The starting design is an 84-residue helical minibinder, modelled against a LysR-family helix-turn-helix regulatory protein from Pseudomonas. Nothing here has been assayed; all structures and effects on binding are computed.

Target sequence: MTGLNKDAELPTPSLVPLHALWFFEAVARQKSFTKASRVLAVTQSAVSKQVRNLENSLGLELFERRGTEVTLTEAGTVLLACVQPMLLSLNQTVQALARATPKNAPE

Starting binder sequence: MSERELDRRALKAIARRAARVIRAYRRRGLSGERRRKFERLFAVILQGLGELYEALGFNPEEEPPEDEDLRAFRRLYRRWRRRQ

This is the structural model for those sequences.
């Protein structure tokens, strides 16, 4: 209870930015940090750092730490169930707009 | 149906899901440190949904409580906002 004393002294925890949720979802969907980094057009270290930061801010691991496979923990499963529909719907809207209005840079 | 109405329906579906997930976990009776960690997880979910609402031009606090899930979402979101 003491963690809710004053905003100035203990500000509302800085929740990770929305892009960290996006990185998390991409890793979960691709089952690979490397593939997620390619889809997001960022480095693998940037993806790994953002996922680690999200985990640290929660105090919960979102992916299992053992083995070579990328698998979700219970906390990761809970988070994905809520976040994935948010981000998938947004991606589909952006793709639909790109097809209806060819806003792609000349390729 | 307009594209804005489709966006609003999608937001409500996601909000209902978030409320059901959060309430189901709270009913499990988690305690101690694990409860506190999951409450932080729920805050991330609520923040993300609020940001999605705003990005699409809606205010989650103005949603009419059409059903129990949306009423629960509105209560969860308002309580989380007061702690910001």
């Amino acid at each position: 209870m003491t963690g809710l004393n004053k905003d100035a002294e203990l500000p509302t925890p800085s929740l990770v930015p929305l892009h960290a949720l996006w990185f998390f979802e991409a890793v979960a969907r691709q089952k690979s940090f490397t593939k997620a980094s390619r889809v997001l057009a960022v480095t693998q270290s940037a993806v790994s750092k953002q996922v680690r930061n999200l985990e640290n801010s929660l105090g919960l691991e979102l992916f299992e730490r053992r083995g070579t496979e990328v698998t979700l923990t219970e906390a990761g499963t809970v988070l994905l169930a809520c976040v994935q529909p948010m981000l998938l719907s947004l991606n589909q809207t952006v793709q639909a707009l790109a097809r209806a209005t060819p806003k792609n840079a000349p390729e | 149906m307009s594209e804005r109405e489709l966006d609003r329906r999608a937001l409500k579906a996601i909000a209902r899901r978030a409320a059901r997930v959060i309430r189901a976990y709270r009913r499990r009776g988690l305690s101690g440190e694990r409860r506190r960690k999951f409450e932080r997880l729920f805050a991330v979910i609520l923040q993300g949904l609020g940001e999605l609402y705003e990005a699409l031009g809606f205010n989650p606090e103005e949603e009419p409580p059409e059903d129990e899930d949306l009423r629960a979402f509105r209560r969860l979101y308002r309580r989380w906002r007061r702690r910001q």

The binder lays its first two helices across a largely hydrophobic, helical surface. On helix 1, I14 meets target P85 and M86, V21 meets target C82, and R17 hydrogen-bonds to the backbone of target A81. On helix 2, L41, V44, I45 and L52 cover a strip that includes target L21, L58, L79 and M86. At one end of the site, target E74 forms salt bridges with binder R28 and R34 and a hydrogen bond with binder Y25.

Each mutant is built from and compared with the reference, the best design so far, which is initially the starting design.

## Mutant 1

K37->N, F38->Y and Q47->L all lie on helix 2. K37 hydrogen-bonds to the backbone of target G59, F38 rests on target L60, E74 and A75, and Q47 grazes target V16.

Predicted binding is better than that of the starting design, and this mutant becomes the reference. N37 keeps the hydrogen bond, Y38 retains target L60 and A75, and L47 reaches target P13. That added nonpolar contact may help, although no mutation is isolated.

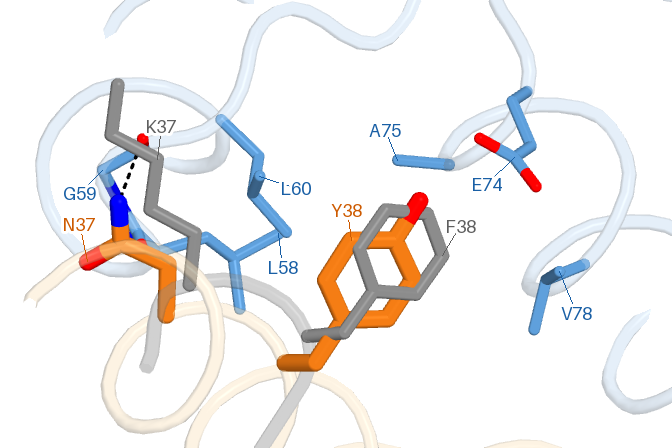
F38->Y and K37->N near target G59, L60, E74 and A75, with old side chains gray, new ones orange and target residues blue. Throughout, dashed lines are the polar contacts of just the one model drawn; the discussion ignores those that don't recur across predictions.

## Mutant 2

E3->K and A43->V alter residues with no lasting target contact, while L49->Y replaces a helix 2 leucine lying against target M86.

Predicted binding is greatly diminished, and the reference stands. The model cannot place this mutant reliably. Tyrosine may be too bulky or polar beside target M86, but there are no contacts to confirm this.

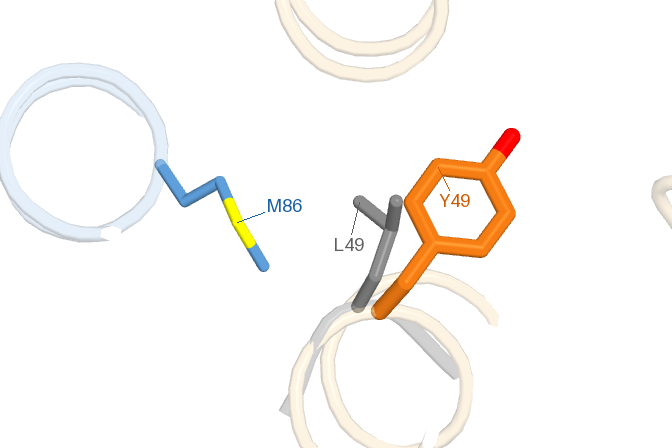
L49->Y beside target M86.

## Mutant 3

This mutant combines R40->I, L52->Y and R83->V. On helix 2, R40 touches target L10, P11 and L58, and L52 touches target M86 and L90. R83, on helix 3, is outside the interface.

On this prediction, the mutations would make binding much weaker, and they are dropped. No dependable complex emerges. Branched isoleucine may lack the reach of arginine, or tyrosine may crowd the leucine's site.

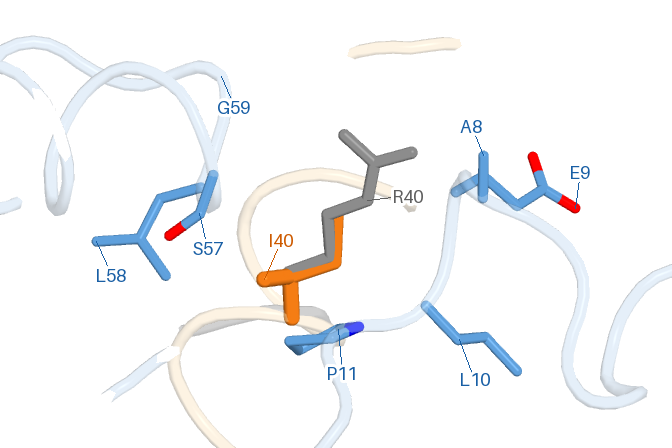
R40->I, overlaid on the reference pose near target L10, P11 and L58.

## Mutant 4

I14->Y changes the helix 1 residue facing target P85 and M86. A55->I on helix 2 and E66->D in a loop change residues without stable target partners.

With these introduced, predicted affinity rises, and all three are carried forward. Y14 keeps both neighbours, I55 picks up target L90, and D66 stays off the interface. The larger side chains at 14 and 55 plausibly bury more nonpolar surface.

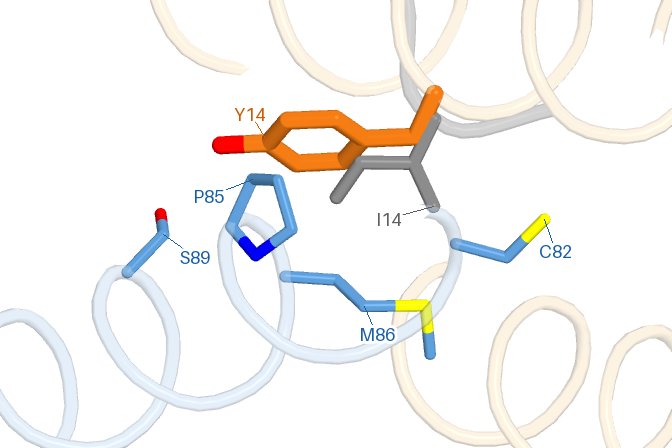
I14->Y near target C82, P85, M86 and S89.

## Mutant 5

The mutations are Y25->D, V44->S and R83->P. Y25 hydrogen-bonds to target E74 and leans on target V78. V44 touches target V16, L21 and L58, while R83 has no regular partner.

The set seems to hurt modelled binding badly and is discarded. The binder's placement becomes uncertain. Both interface mutations remove hydrophobic surface, and aspartate probably also repels target E74.

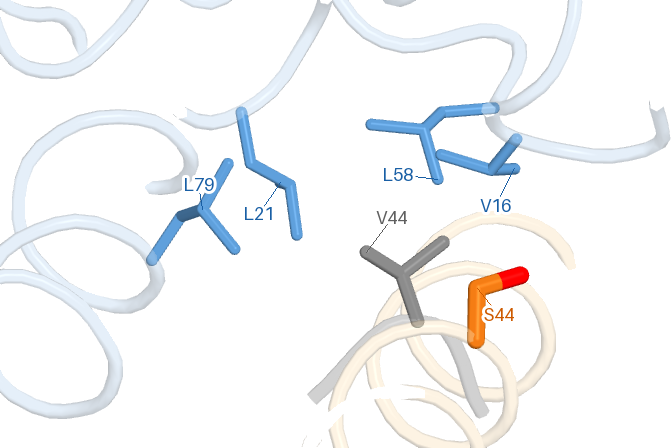
V44->S, overlaid on the reference pose among target V16, L21, L58 and L79.

## Mutant 6

L41->N, V44->Q and L56->F run along helix 2. L41 nests among target L58, L60, A75, V78 and L79, V44 meets target V16, L21 and L58, and L56 touches target T93.

Predicted binding is far worse than that of the reference, which is kept. No reliable arrangement is found. A likely cause is the cost of burying amides at 41 and 44 among side chains that cannot hydrogen-bond to them.

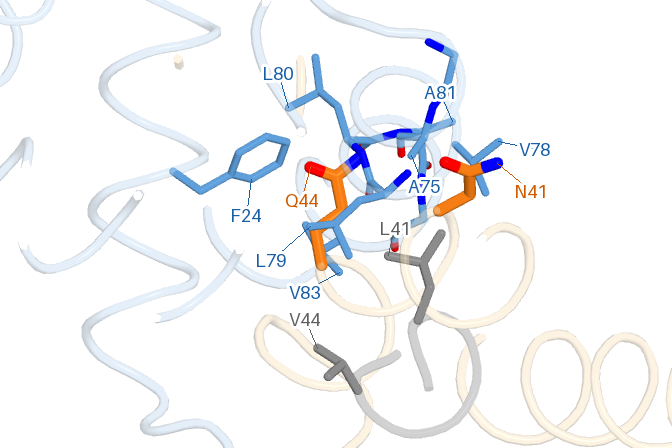
L41->N and V44->Q, overlaid on the reference pose near target A75, V78, L79 and C82.

## Mutant 7

Y14->S and N37->W come with Q84->E at the binder's C terminus. Y14 covers target P85 and M86, N37 hydrogen-bonds to the backbone of target G59, and Q84 makes no consistent contact.

Computed binding is sharply diminished, so none is retained. The binder shifts: W37 touches target L60 and A75, while binder Y38 leaves them and hydrogen-bonds to target E74. The bond to target G59 is lost. Gains, including S14 bonding to the backbone of target M86 and E84 touching target P13, do not compensate. Tryptophan may displace its neighbour, and serine gives up a ring's packing.

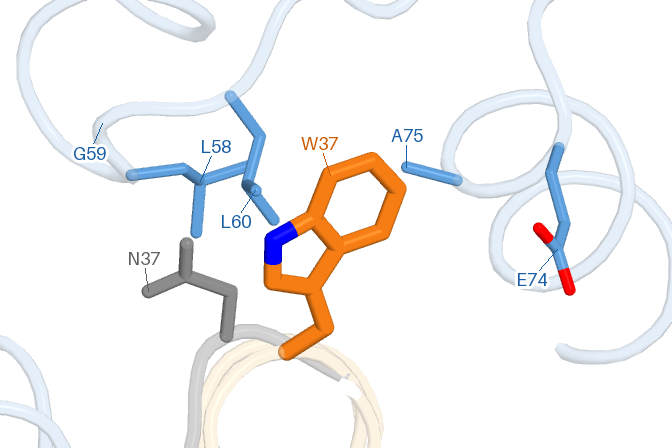
N37->W near target G59, L60, E74 and A75.

## Mutant 8

Y53->M lies on helix 2 and W80->Y on helix 3. Neither original residue holds a steady contact with the target.

On this prediction, the pair would make binding stronger, and it joins the reference. M53 now meets target M86, while Y80 remains uninvolved. Binder L11, A18 and L49 gain contacts with target M86, C82 and V83 respectively, though binder Y38 loses a hydrogen bond to the backbone of target A75. Flexible methionine may let both helices settle more closely.

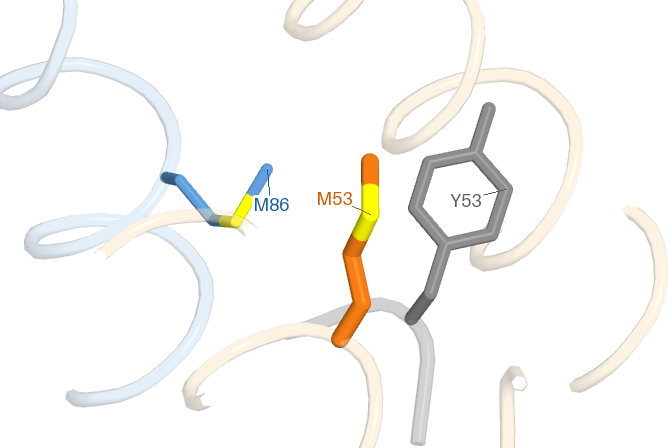
Y53->M beside target M86.

## Mutant 9

I45->N, G48->Y and L52->M share one face of helix 2. I45 contacts target L79 and C82, G48 skims target V16, L18 and L21, and L52 contacts target L18, M86 and L87.

With these introduced, predicted affinity falls steeply, and the reference is unchanged. The model settles on no clear binding mode. A polar group at 45 or a bulky ring at 48 could each disrupt this hydrophobic face.

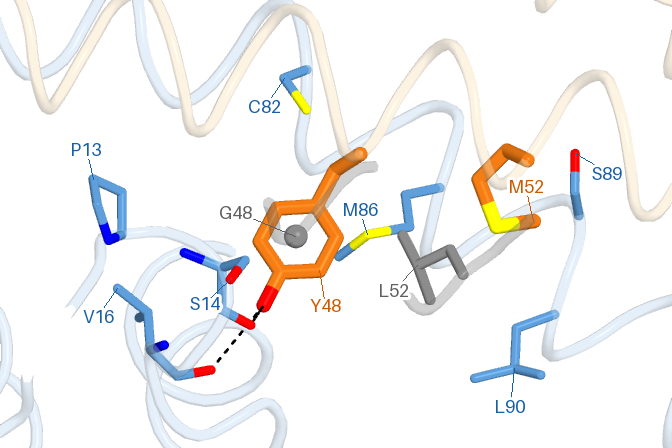
G48->Y and L52->M near target V16, C82, M86 and L90.

## Mutant 10

Y38->H and R40->S are joined by E62->Q, in a loop outside the interface. Y38 lies on target L60 and A75, and R40 both rests against target L58 and hydrogen-bonds to its backbone.

The combination appears to harm predicted binding severely and is set aside. Without a trustworthy complex the reason is uncertain, but smaller side chains at 38 and 40 would probably leave those target leucines less covered.

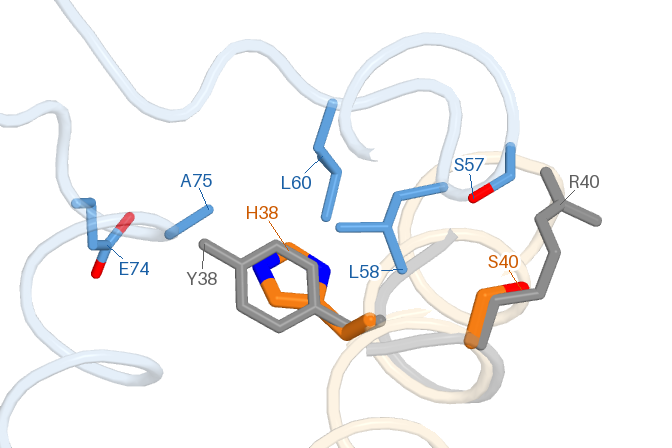
R40->S and Y38->H, overlaid on the reference pose near target L58, L60 and A75.

## Mutant 11

The mutations are Y25->L, E51->N and E54->D. Y25 hydrogen-bonds to target E74 and touches target V78. On helix 2, E51 hydrogen-bonds to target S14 and touches target L18, while E54 has no stable partner.

Predicted binding is much worse than that of the reference, which stays. L25 keeps only target V78, N51 disengages, and binder A18 and L52 lose target C82 and L87 respectively. The missing hydrogen bonds may loosen both ends of the interface.

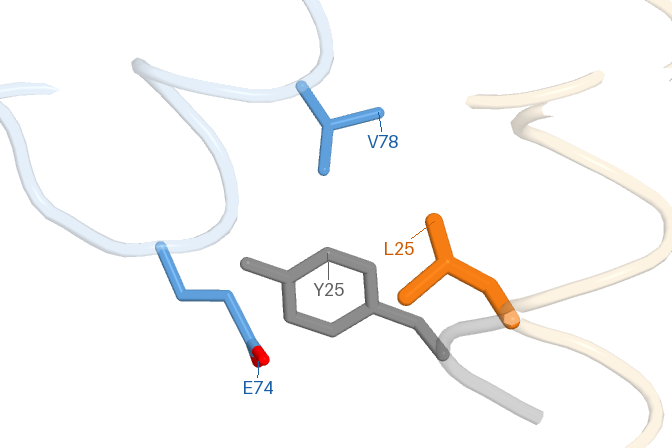
Y25->L beside target E74 and V78.

## Mutant 12

V21->A trims the helix 1 residue on target C82, and R40->N shortens the residue that hydrogen-bonds to the backbone of target L58.

Modelled binding is strongly diminished, and neither is kept. A21 only brushes target C82, and N40 touches target L58 without the hydrogen bond. Binder Y25 also loses target E74, and binder L49 loses target V83, suggesting that the shorter side chains disturb the wider fit.

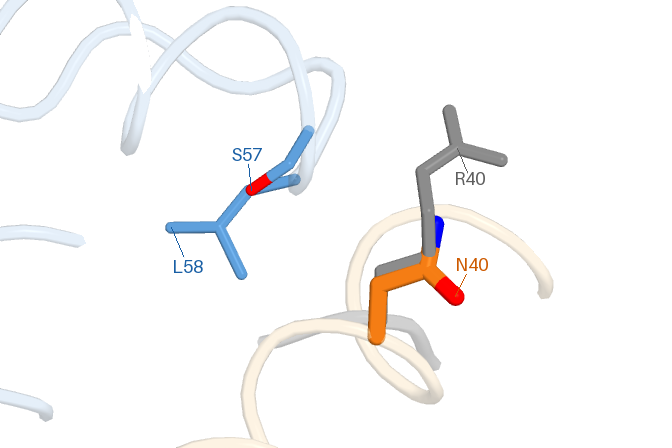
R40->N beside target S57 and L58.

## Mutant 13

L41->E and L52->E both alter helix 2. L41 sits among target L58, L60, A75, V78 and L79, and L52 against target L18, M86 and L87.

On this prediction, binding would be far weaker, so the reference holds. No credible placement results, most likely because each carboxylate would have to shed water to enter a nonpolar site.

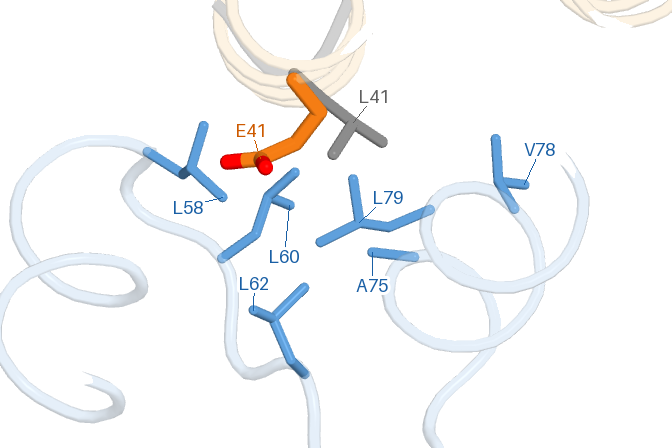
L41->E, overlaid on the reference pose among target L58, L60, A75, V78 and L79.

## Mutant 14

L49->M changes a helix 2 residue touching target V83 and M86. L6->E on helix 1 and P60->I in a loop affect residues outside the interface.

With these introduced, predicted affinity rises, and the mutant becomes the reference. M49 lies against target C82 and M86, and binder L56 gains target S89. Methionine's unbranched chain may fit this surface better, though E6 and I60, still without target partners, could act indirectly.

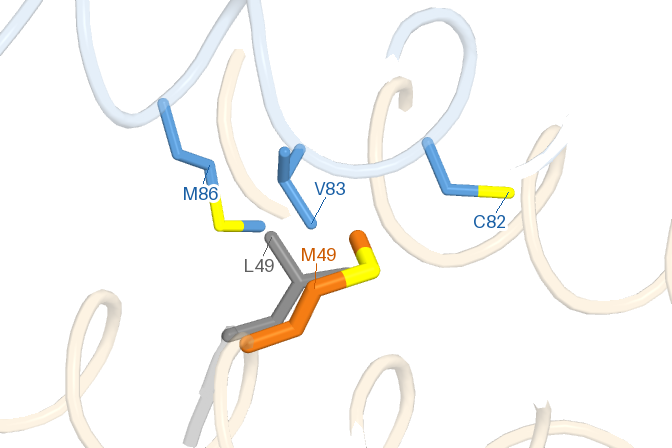
L49->M near target C82, V83 and M86.

## Mutant 15

This mutant carries A18->V, G48->Y and L52->P. A18, on helix 1, touches target C82. G48 lies just within reach of target V16, L18 and L21, and L52 contacts target L18, M86 and L87.

The set seems to hurt computed binding greatly and is not adopted. The complex is left undefined. Proline probably distorts helix 2, and the larger residues at 18 and 48 may not fit.

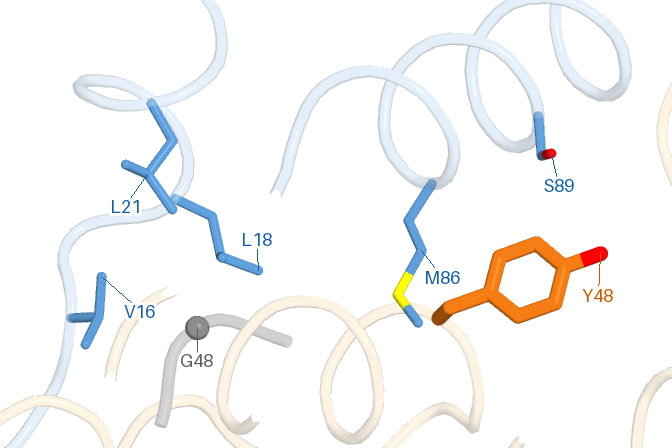
G48->Y, overlaid on the reference pose near target V16, L18 and L21.

## Mutant 16

A15->N, V21->A and L41->A span both interface helices. A15 grazes target M86, V21 rests on target C82, and L41 fills the patch around target L58, V78 and L79.

Predicted binding is far worse than that of the reference, which is retained. The model finds no convincing fit. Alanines at 21 and 41 would plausibly leave gaps, suggesting that size matters there as well as hydrophobicity.

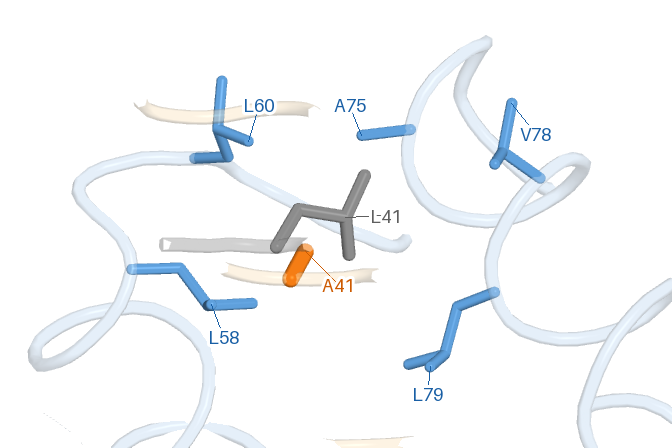
L41->A, overlaid on the reference pose among target L58, L60, A75, V78 and L79.

## Mutant 17

G48->Q and E51->V lie a turn apart on helix 2. G48 has only glancing contact with target V16, L18 and L21, and E51 touches target L18.

Predicted binding is diminished, and the pair is dropped. Q48 contacts target L15, V16 and L21 and hydrogen-bonds to the backbone of target V16, a residue that binder V44 now also touches. However, V51 only skims target L15, and binder L52 loses target L18 and L87. The new contacts may come at the expense of more useful packing.

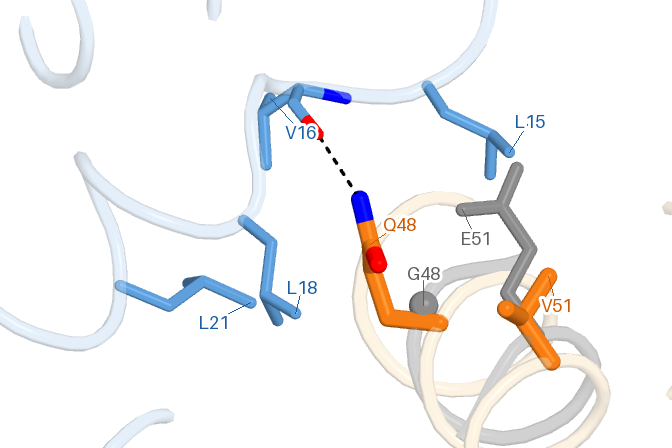
G48->Q and E51->V near target L15, V16, L18 and L21.

## Mutant 18

The mutations are L11->V, G48->P and M49->E. L11, on helix 1, touches target M86, G48 lies lightly against target V16, L18 and L21, and M49 covers target C82 and M86.

On this prediction, they would make binding much weaker, and the reference stands. The binder cannot be positioned with confidence. A mid-helix proline and a charge facing nonpolar residues are both plausible causes.

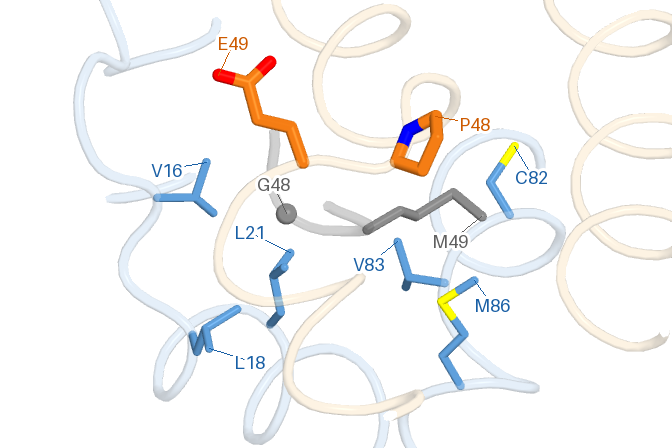
M49->E and G48->P, overlaid on the reference pose near target V16, L21, C82 and M86.

## The final design and what the target favors

The best design is mutant 14, with a confidently modelled interface and predicted binding far better than at the start. It carries L6->E, I14->Y, K37->N, F38->Y, Q47->L, L49->M, Y53->M, A55->I, P60->I, E66->D and W80->Y.

Final binder sequence: MSEREEDRRALKAYARRAARVIRAYRRRGLSGERRRNYERLFAVILLGMGELMEILGFNIEEEPPDDEDLRAFRRLYRRYRRRQ

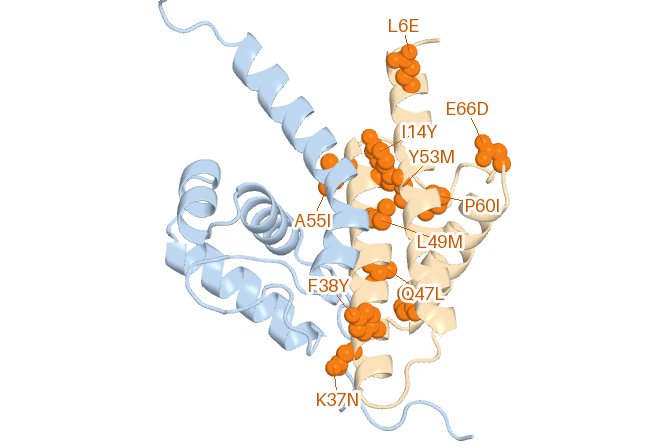
The final complex, with the target pale blue, the binder pale orange and side chains that differ from the start as orange spheres.

Because every mutant combines mutations, preferences at single positions are inferences. The predictions favor a hydrophobic face on binder helix 2: leucine at 41 and 52, valine at 44, isoleucine at 45, and methionine at 49 and 53 beside target M86. Binder L11, Y14, A18 and V21 extend this cover over target C82, P85 and M86.

Around that core, the predictions favor polar groups that reach specific partners. Binder Y25, R28 and R34 engage target E74, and binder N37 bonds to the backbone of target G59. Arginine is favored at binder position 40 beside target L58, and glutamate at 51 beside target L18.

The predictions disfavor polar or charged residues at binder positions 41, 44, 45, 49 and 52, alanine at 21 and 41, and proline within helix 2. They also favor leaving glycine at binder position 48, where added contacts do not translate into better predicted binding.